Binder substitutions at a greasy site on a Sphingomonas protein

A phenylalanine in one of the target's loops, touched by several binder side chains at once, marks the edge of a largely hydrophobic site built from helices, strands and loops. The target is a polyhydroxyalkanoic acid system protein from Sphingomonas, possibly a single domain of it. All structures here are predictions, and every effect comes from a computed assessment of the interface, not from measurement.

Target sequence: MGTPISLDIPHSLGKEAVRQRLDGGIQRITEKIPGGGAVQHRWDGDTMHFTVSAMGQTIASTATVFADKVHAVVDLPAFLGLFANQVKAAIEKEAPKLLK

Starting binder, 86 residues: NDNDDVDIVFSLDRIAVKQLYKAYLRYVKKQLDEADTDEEKRALKREARRILRILRAFMRFFDRVLDEDDEEEEEEEEEAEELLAD

This is the structural model for those sequences.
Amino acid sequence: MGTPISLDIPHSLGKEAVRQRLDGGIQRITEKIPGGGAVQHRWDGDTMHFTVSAMGQTIASTATVFADKVHAVVDLPAFLGLFANQVKAAIEKEAPKLLK
Amino acid sequence: NDNDDVDIVFSLDRIAVKQLYKAYLRYVKKQLDEADTDEEKRALKREARRILRILRAFMRFFDRVLDEDDEEEEEEEEEAEELLAD
């Protein structure tokens, strides 16, 4: 059973700037991936859905863009759910740097 | 990184996987210390090799895309190889 980790990442960049960073980053990432199938993304309104796959496992994530924050969810593979609290703490520590 | 063109969600996934690797490796060390028999240790090592190989594949993928080297990851990978030998 997967364990979703969610958090809000504040920003003062503006909604459109954050959307543009997400789009630019995705384009660059997909260009660097051999085969092109290891990463998939799509927008649903203001929410970007993102998946990364390796060795038969998938990490699914979402980012919902607001004017002053991004609401992010990272869905860990179920067999690693025991470590969810440690992962959440690490993400909360580092994530604010991503939107500076 | 400041406002480079790095996908925010990609970076969050990378942070998550790096922390999972560290946490799982610590967990395996503890389990091996507590194991009672050689067969129990071999089973733990076999499972740990499988899981760490998966996490390592994600970490190397993220590092390649972000064009980053991480000396701590290299040290942890060597530590894992030594721990899981035999």

The minibinder meets the site with its N-terminal loop and first two helices. Each mutant is made from, and compared with, the baseline, the best design so far. Substitutions are always in the binder, and target residues are labelled as such.

Mutant 1. D7->P + F58->Y + F62->M is disfavored by the calculation. P7 and M62 keep their predecessors' contacts. In helix 2, Y58 still lies against target V52, S53, A54, Q57 and I59, and adds hydrogen bonds to the target backbone. Such bonds need not pay, since polar groups must shed water to form them, though any of the three substitutions could be responsible.

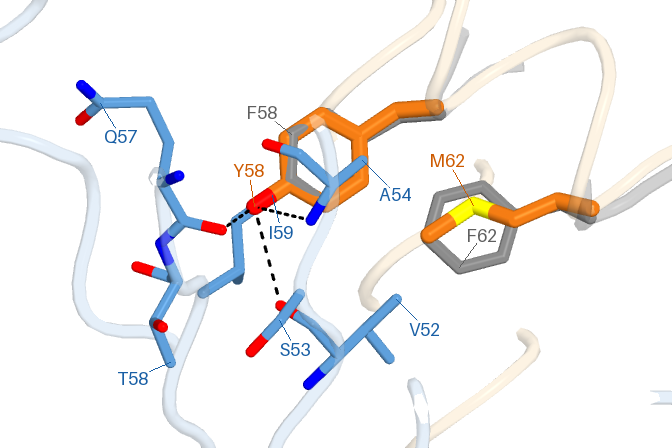
F58->Y + F62->M near target V52, A54, Q57 and I59, with old side chains gray, new ones orange and target residues blue. Each close-up shows one of several predicted models, with close polar atoms joined by dashes; the text counts only contacts that most of the models share.

Mutant 2. With D4->N + Y24->F + A57->L, predicted binding is weaker. Position 4 has no lasting contact either way, F24 still meets target F83, and L57 still meets target M55. Binder R53 loses its hold on that methionine, but the contacts otherwise offer little explanation.

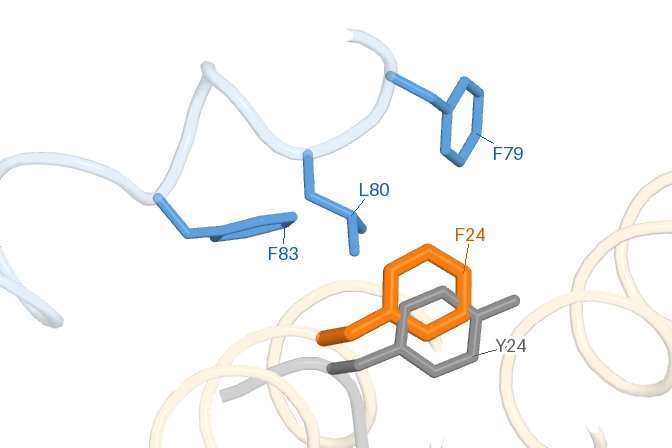
Y24->F beside target F79, L80 and F83.

Mutant 3. D4->E + F58->W is predicted to destabilize the complex. E4 only grazes target R21. The larger W58 keeps the phenylalanine's partners and adds target M55, which binder R53 and I54 no longer touch. The indole may be displacing its neighbors more than filling empty space.

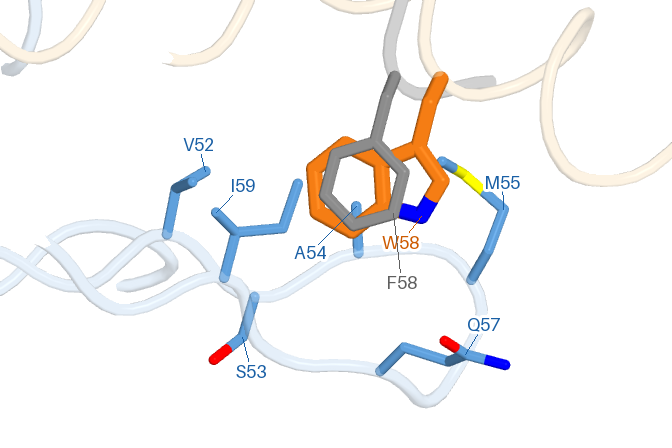
F58->W with target V52, A54, M55, Q57 and I59.

Mutant 4. The calculation disfavors F58->L + V65->L. L65 adds target I33 and binder D67 gains a salt bridge to target K32, but L58 retains only target A54. Losing the broad aromatic face against the strands is the likelier cause.

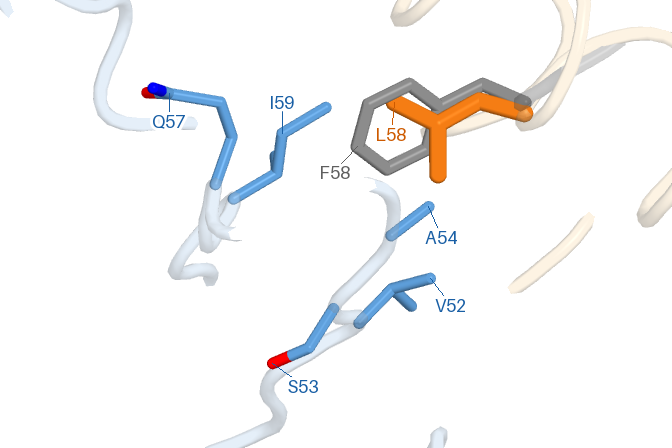
F58->L with target V52, A54, Q57 and I59.

Mutant 5. F10->L + V65->E is predicted to be tolerated, leaving the baseline in place. L10 covers target I29 and F50 as the phenylalanine did, so an aromatic ring seems dispensable there. E65 trades target I29 and a backbone hydrogen bond with target K32 for contact with target I33, suggesting an accommodating edge.

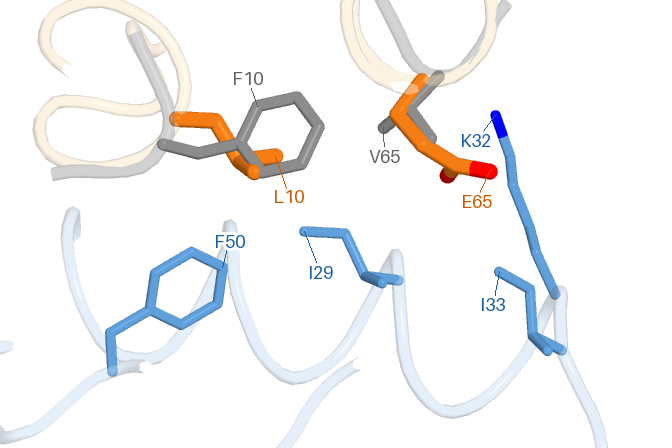
V65->E + F10->L near target I29, K32, I33 and F50.

Mutant 6. For D5->R + I15->V, predicted binding is essentially unchanged, and neither is kept. R5 replaces a salt bridge to target R28 with a close pairing of like charges, while V15 preserves contact with target A90, I91 and E94. The salt bridge may contribute little, as is common when water competes for both charges.

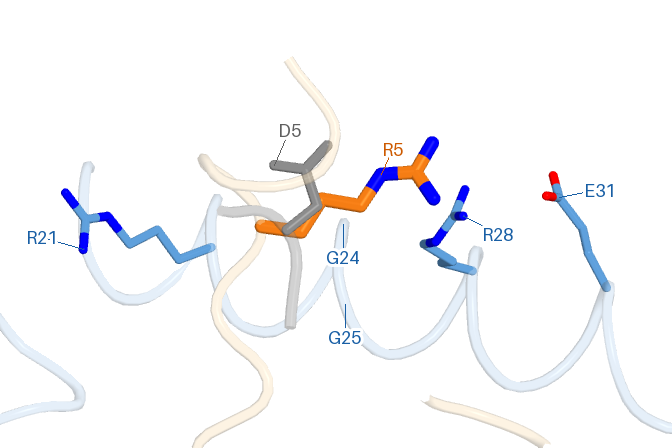
D5->R near target R21, G24, G25 and R28.

Mutant 7. I8->M + L55->N is predicted to be damaging. In helix 1, M8 extends beyond target L22 and L99 to target I9, V70 and L98, but binder V9 and D13 lose strand contacts. N55, like the leucine, only brushes target L80. A shifted helix or a polar amide beside a greasy loop could account for the loss.

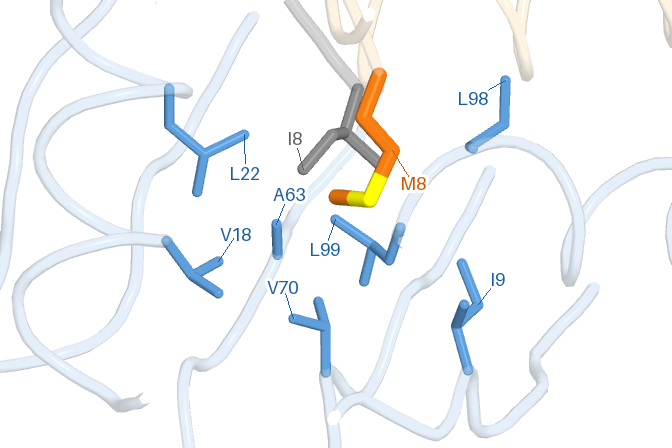
I8->M among target I9, L22, V70, L98 and L99.

Mutant 8. S11->F + A23->N + V65->I is predicted to bind more tightly and becomes the baseline. F11 offers target L98 a broad nonpolar ring in place of a small hydroxyl. N23 keeps target F83 and reaches target Q86. I65 retains target I29 and the backbone hydrogen bond while adding packing against target K32 and I33. Each plausibly extends the interface, but none is tested alone.

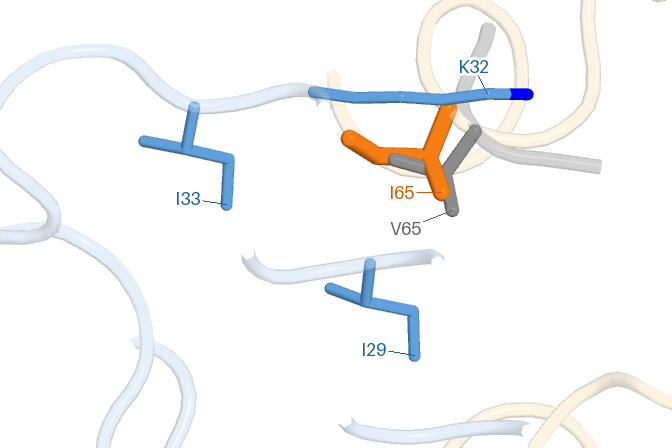
V65->I beside target I29, K32 and I33.

Mutant 9. Predicted binding is weaker for D7->N + I8->L + D13->L. N7 leaves target G25 and I26 to hydrogen bond with the backbone of target L22, and L8 adds target L98. L13 gives up target I59 and a hydrogen bond to target S61 for target F50 and V74. Binder V9 and L12 also lose strand contacts, so helix 1 may sit less well.

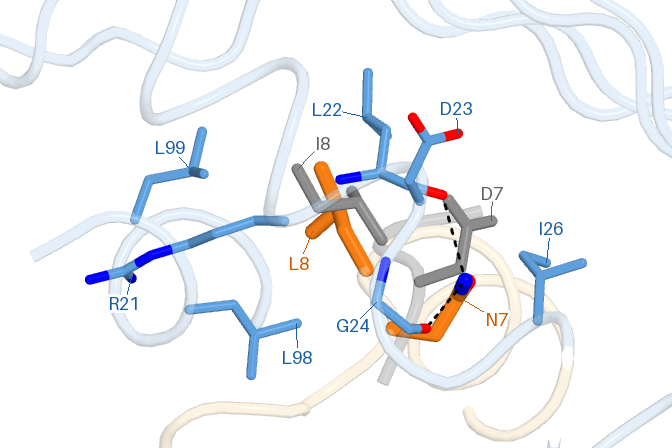
I8->L + D7->N near target L22, I26, L98 and L99.

Mutant 10. D4->K + I8->L makes no clear difference to the calculation and is not retained. K4 stays at the fringe, scarcely meeting target R21. L8 leaves target L22, keeps target L99 and gains target I9, V70 and L98. Leucine apparently suits this pocket, which points toward the other substitutions in mutant 9.

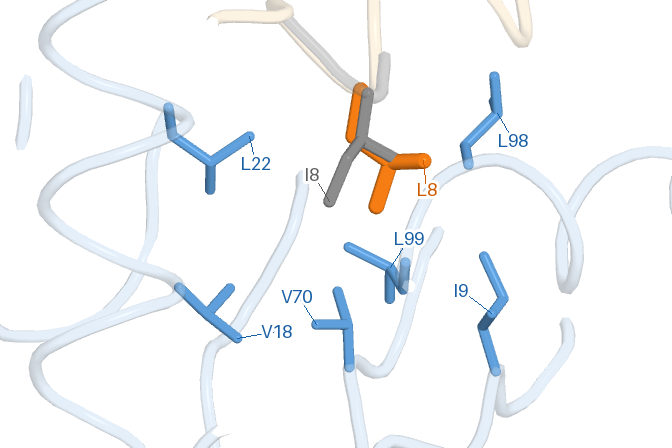
I8->L among target I9, L22, V70, L98 and L99.

Mutant 11. N3->L + D13->L is predicted to be tolerated, and the baseline stands. Position 3 makes no stable contact before or after. L13 loses the hydrogen bond to target S61 but packs against target F50, I59, A60 and S61, while the backbone of binder V9 now bonds to that serine. These gains may compensate, leaving D7->N the main suspect in mutant 9.

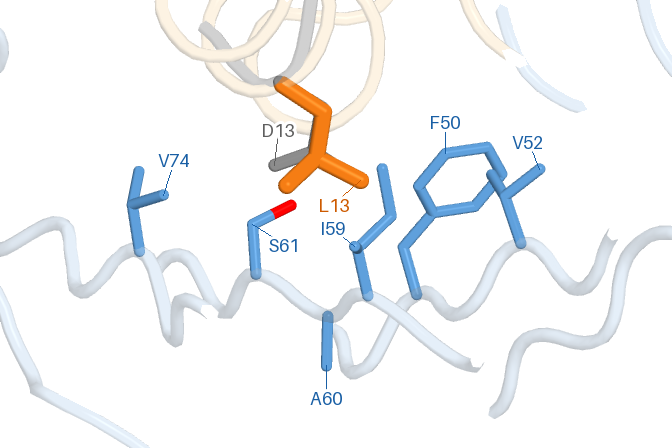
D13->L against target F50, I59, A60 and S61.

Mutant 12. The calculation favors I8->L + L12->I, and both join the baseline. L8 keeps target L22 and exchanges target L99 for target I9, V70 and L98. The beta-branched I12 moves from target V74 and L98 to target I91, and binder V6 picks up target L98. Since I8->L brings no gain in mutant 10, the benefit probably comes from I12 or from the pair fitting together.

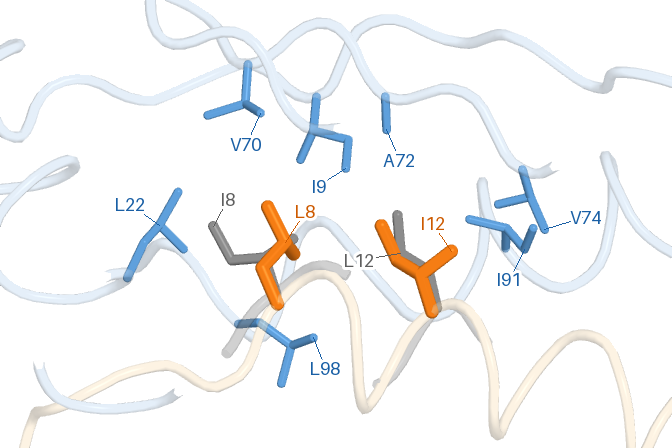
I8->L + L12->I among target I9, L22, V70, V74, I91 and L98.

Mutant 13. D7->N + V9->M + F61->I is predicted to bind more weakly. N7 again bonds to the backbone of target L22, and the binder loop rearranges, breaking the salt bridge between binder D5 and target R28. M9 adds target M48 and S61, but I61 keeps only target V52, abandoning target I33, A38 and V39. Either the altered loop or the uncovered patch could outweigh the additions.

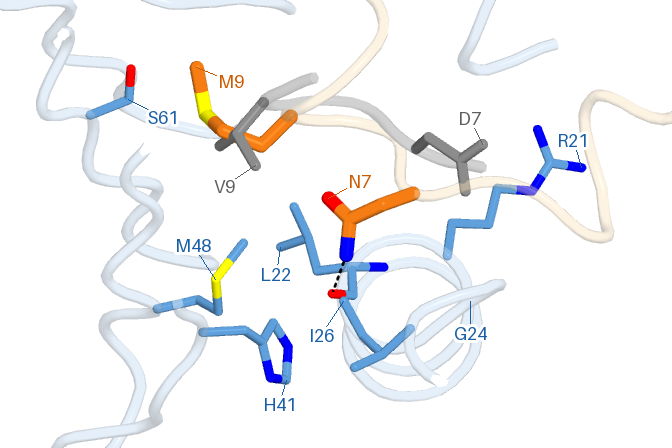
D7->N + V9->M near target L22, G24, M48 and S61.

Mutant 14. D7->N + D13->L + F62->L is predicted to destabilize the complex severely. N7 keeps target I29 but loses target G25, and L13 exchanges the bond to target S61 for packing on target V52. L62 no longer holds that valine, and binder V6 loses its backbone bond to target R21. Because D13->L is tolerated in mutant 11, the other two are more suspect.

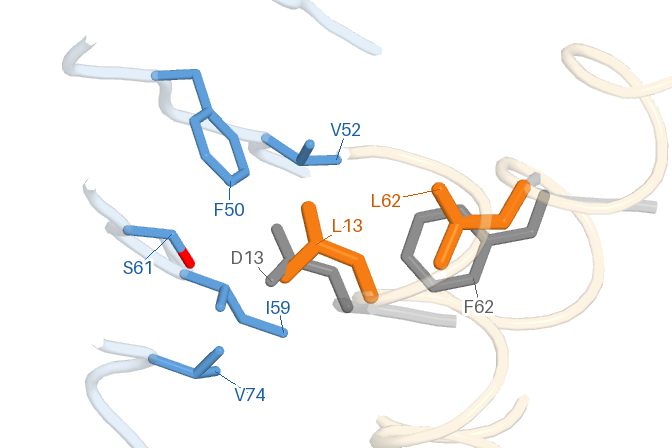
D13->L + F62->L near target F50, V52 and S61.

Mutant 15. With N3->Q + I15->V + F58->Y, predicted binding is much weaker. Q3 just skims target K32, V15 loses target E94, and Y58 again hydrogen bonds to the strand backbone. Binder D5 and V6 lose their bonds to target R28 and R21. I15->V is tolerated in mutant 6, whereas both Y58 mutants fare poorly, suggesting the hydroxyl is unwelcome.

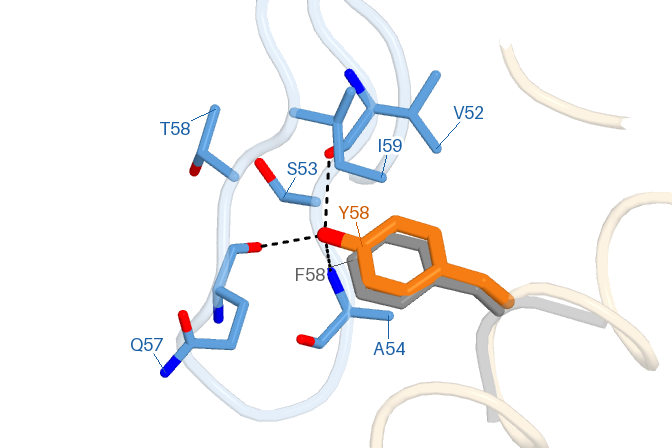
F58->Y with target V52, A54, Q57, T58 and I59.

Mutant 16. F10->Y + F61->M + R64->K is disfavored by the calculation. Y10 keeps target I29 and F50, and position 64 remains without a lasting partner. M61 holds target I33 and V52 but misses target A38 and V39. As in mutant 13, a slimmer side chain seems to underfill this spot, although the hydroxyl of Y10 could also cost something.

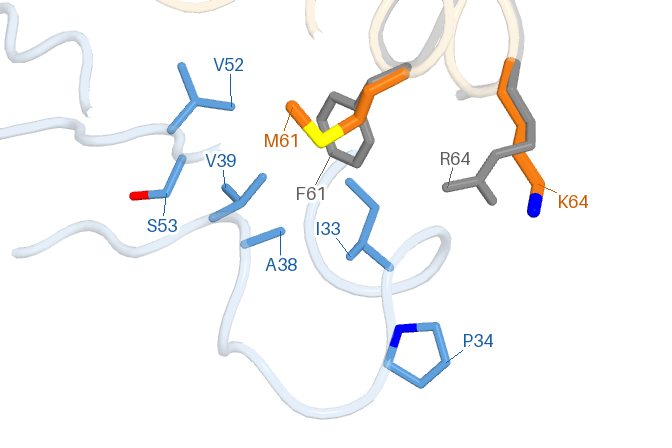
F61->M + R64->K near target I33, A38, V39 and V52.

Mutant 17. A16->T + L20->M is predicted to be damaging. T16 settles against target V87, which the alanine only grazed, and M20 keeps target L76, L80, F83 and V87. Binder L8 loses target L98. The contacts explain little, though a hydroxyl in greasy surroundings or methionine's flexibility may be costly.

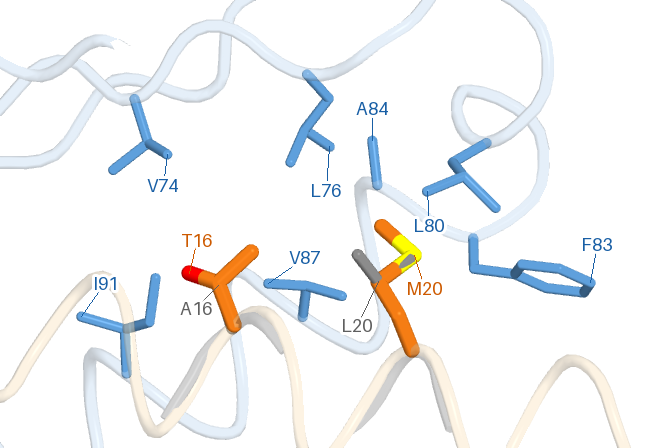
L20->M + A16->T among target L76, L80, F83 and V87.

The best design overall is mutant 12, carrying I8->L + S11->F + L12->I + A23->N + V65->I relative to the start, with a confidently predicted interface.

Final binder: NDNDDVDLVFFIDRIAVKQLYKNYLRYVKKQLDEADTDEEKRALKREARRILRILRAFMRFFDRILDEDDEEEEEEEEEAEELLAD

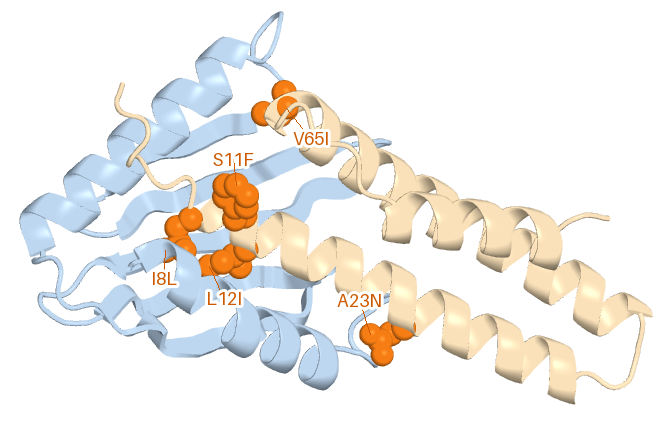
The final complex, target pale blue and binder pale orange, with side chains that differ from the start as orange spheres.

For this target, the predictions favor well-fitted nonpolar side chains along both helices. On binder helix 1, that means leucine at 8 near target L22 and V70, phenylalanine at 11 against target L98, isoleucine at 12 against target I91, and L20 beside target F83, which binder N23, Y24 and Y27 also surround. On helix 2, they favor phenylalanine at 58, 61 and 62 around target V52, and isoleucine at 65 by target I29 and K32. Binder positions 3 to 5, 10, 13 and 15 allow some variation.

The calculations argue against resizing F58 or giving it a hydroxyl, slimming F61 or F62, and replacing D7, although each inference rests on mutants with several substitutions. Extra hydrogen bonds and salt bridges do not reliably improve predicted binding, so preserving the hydrophobic fit comes first.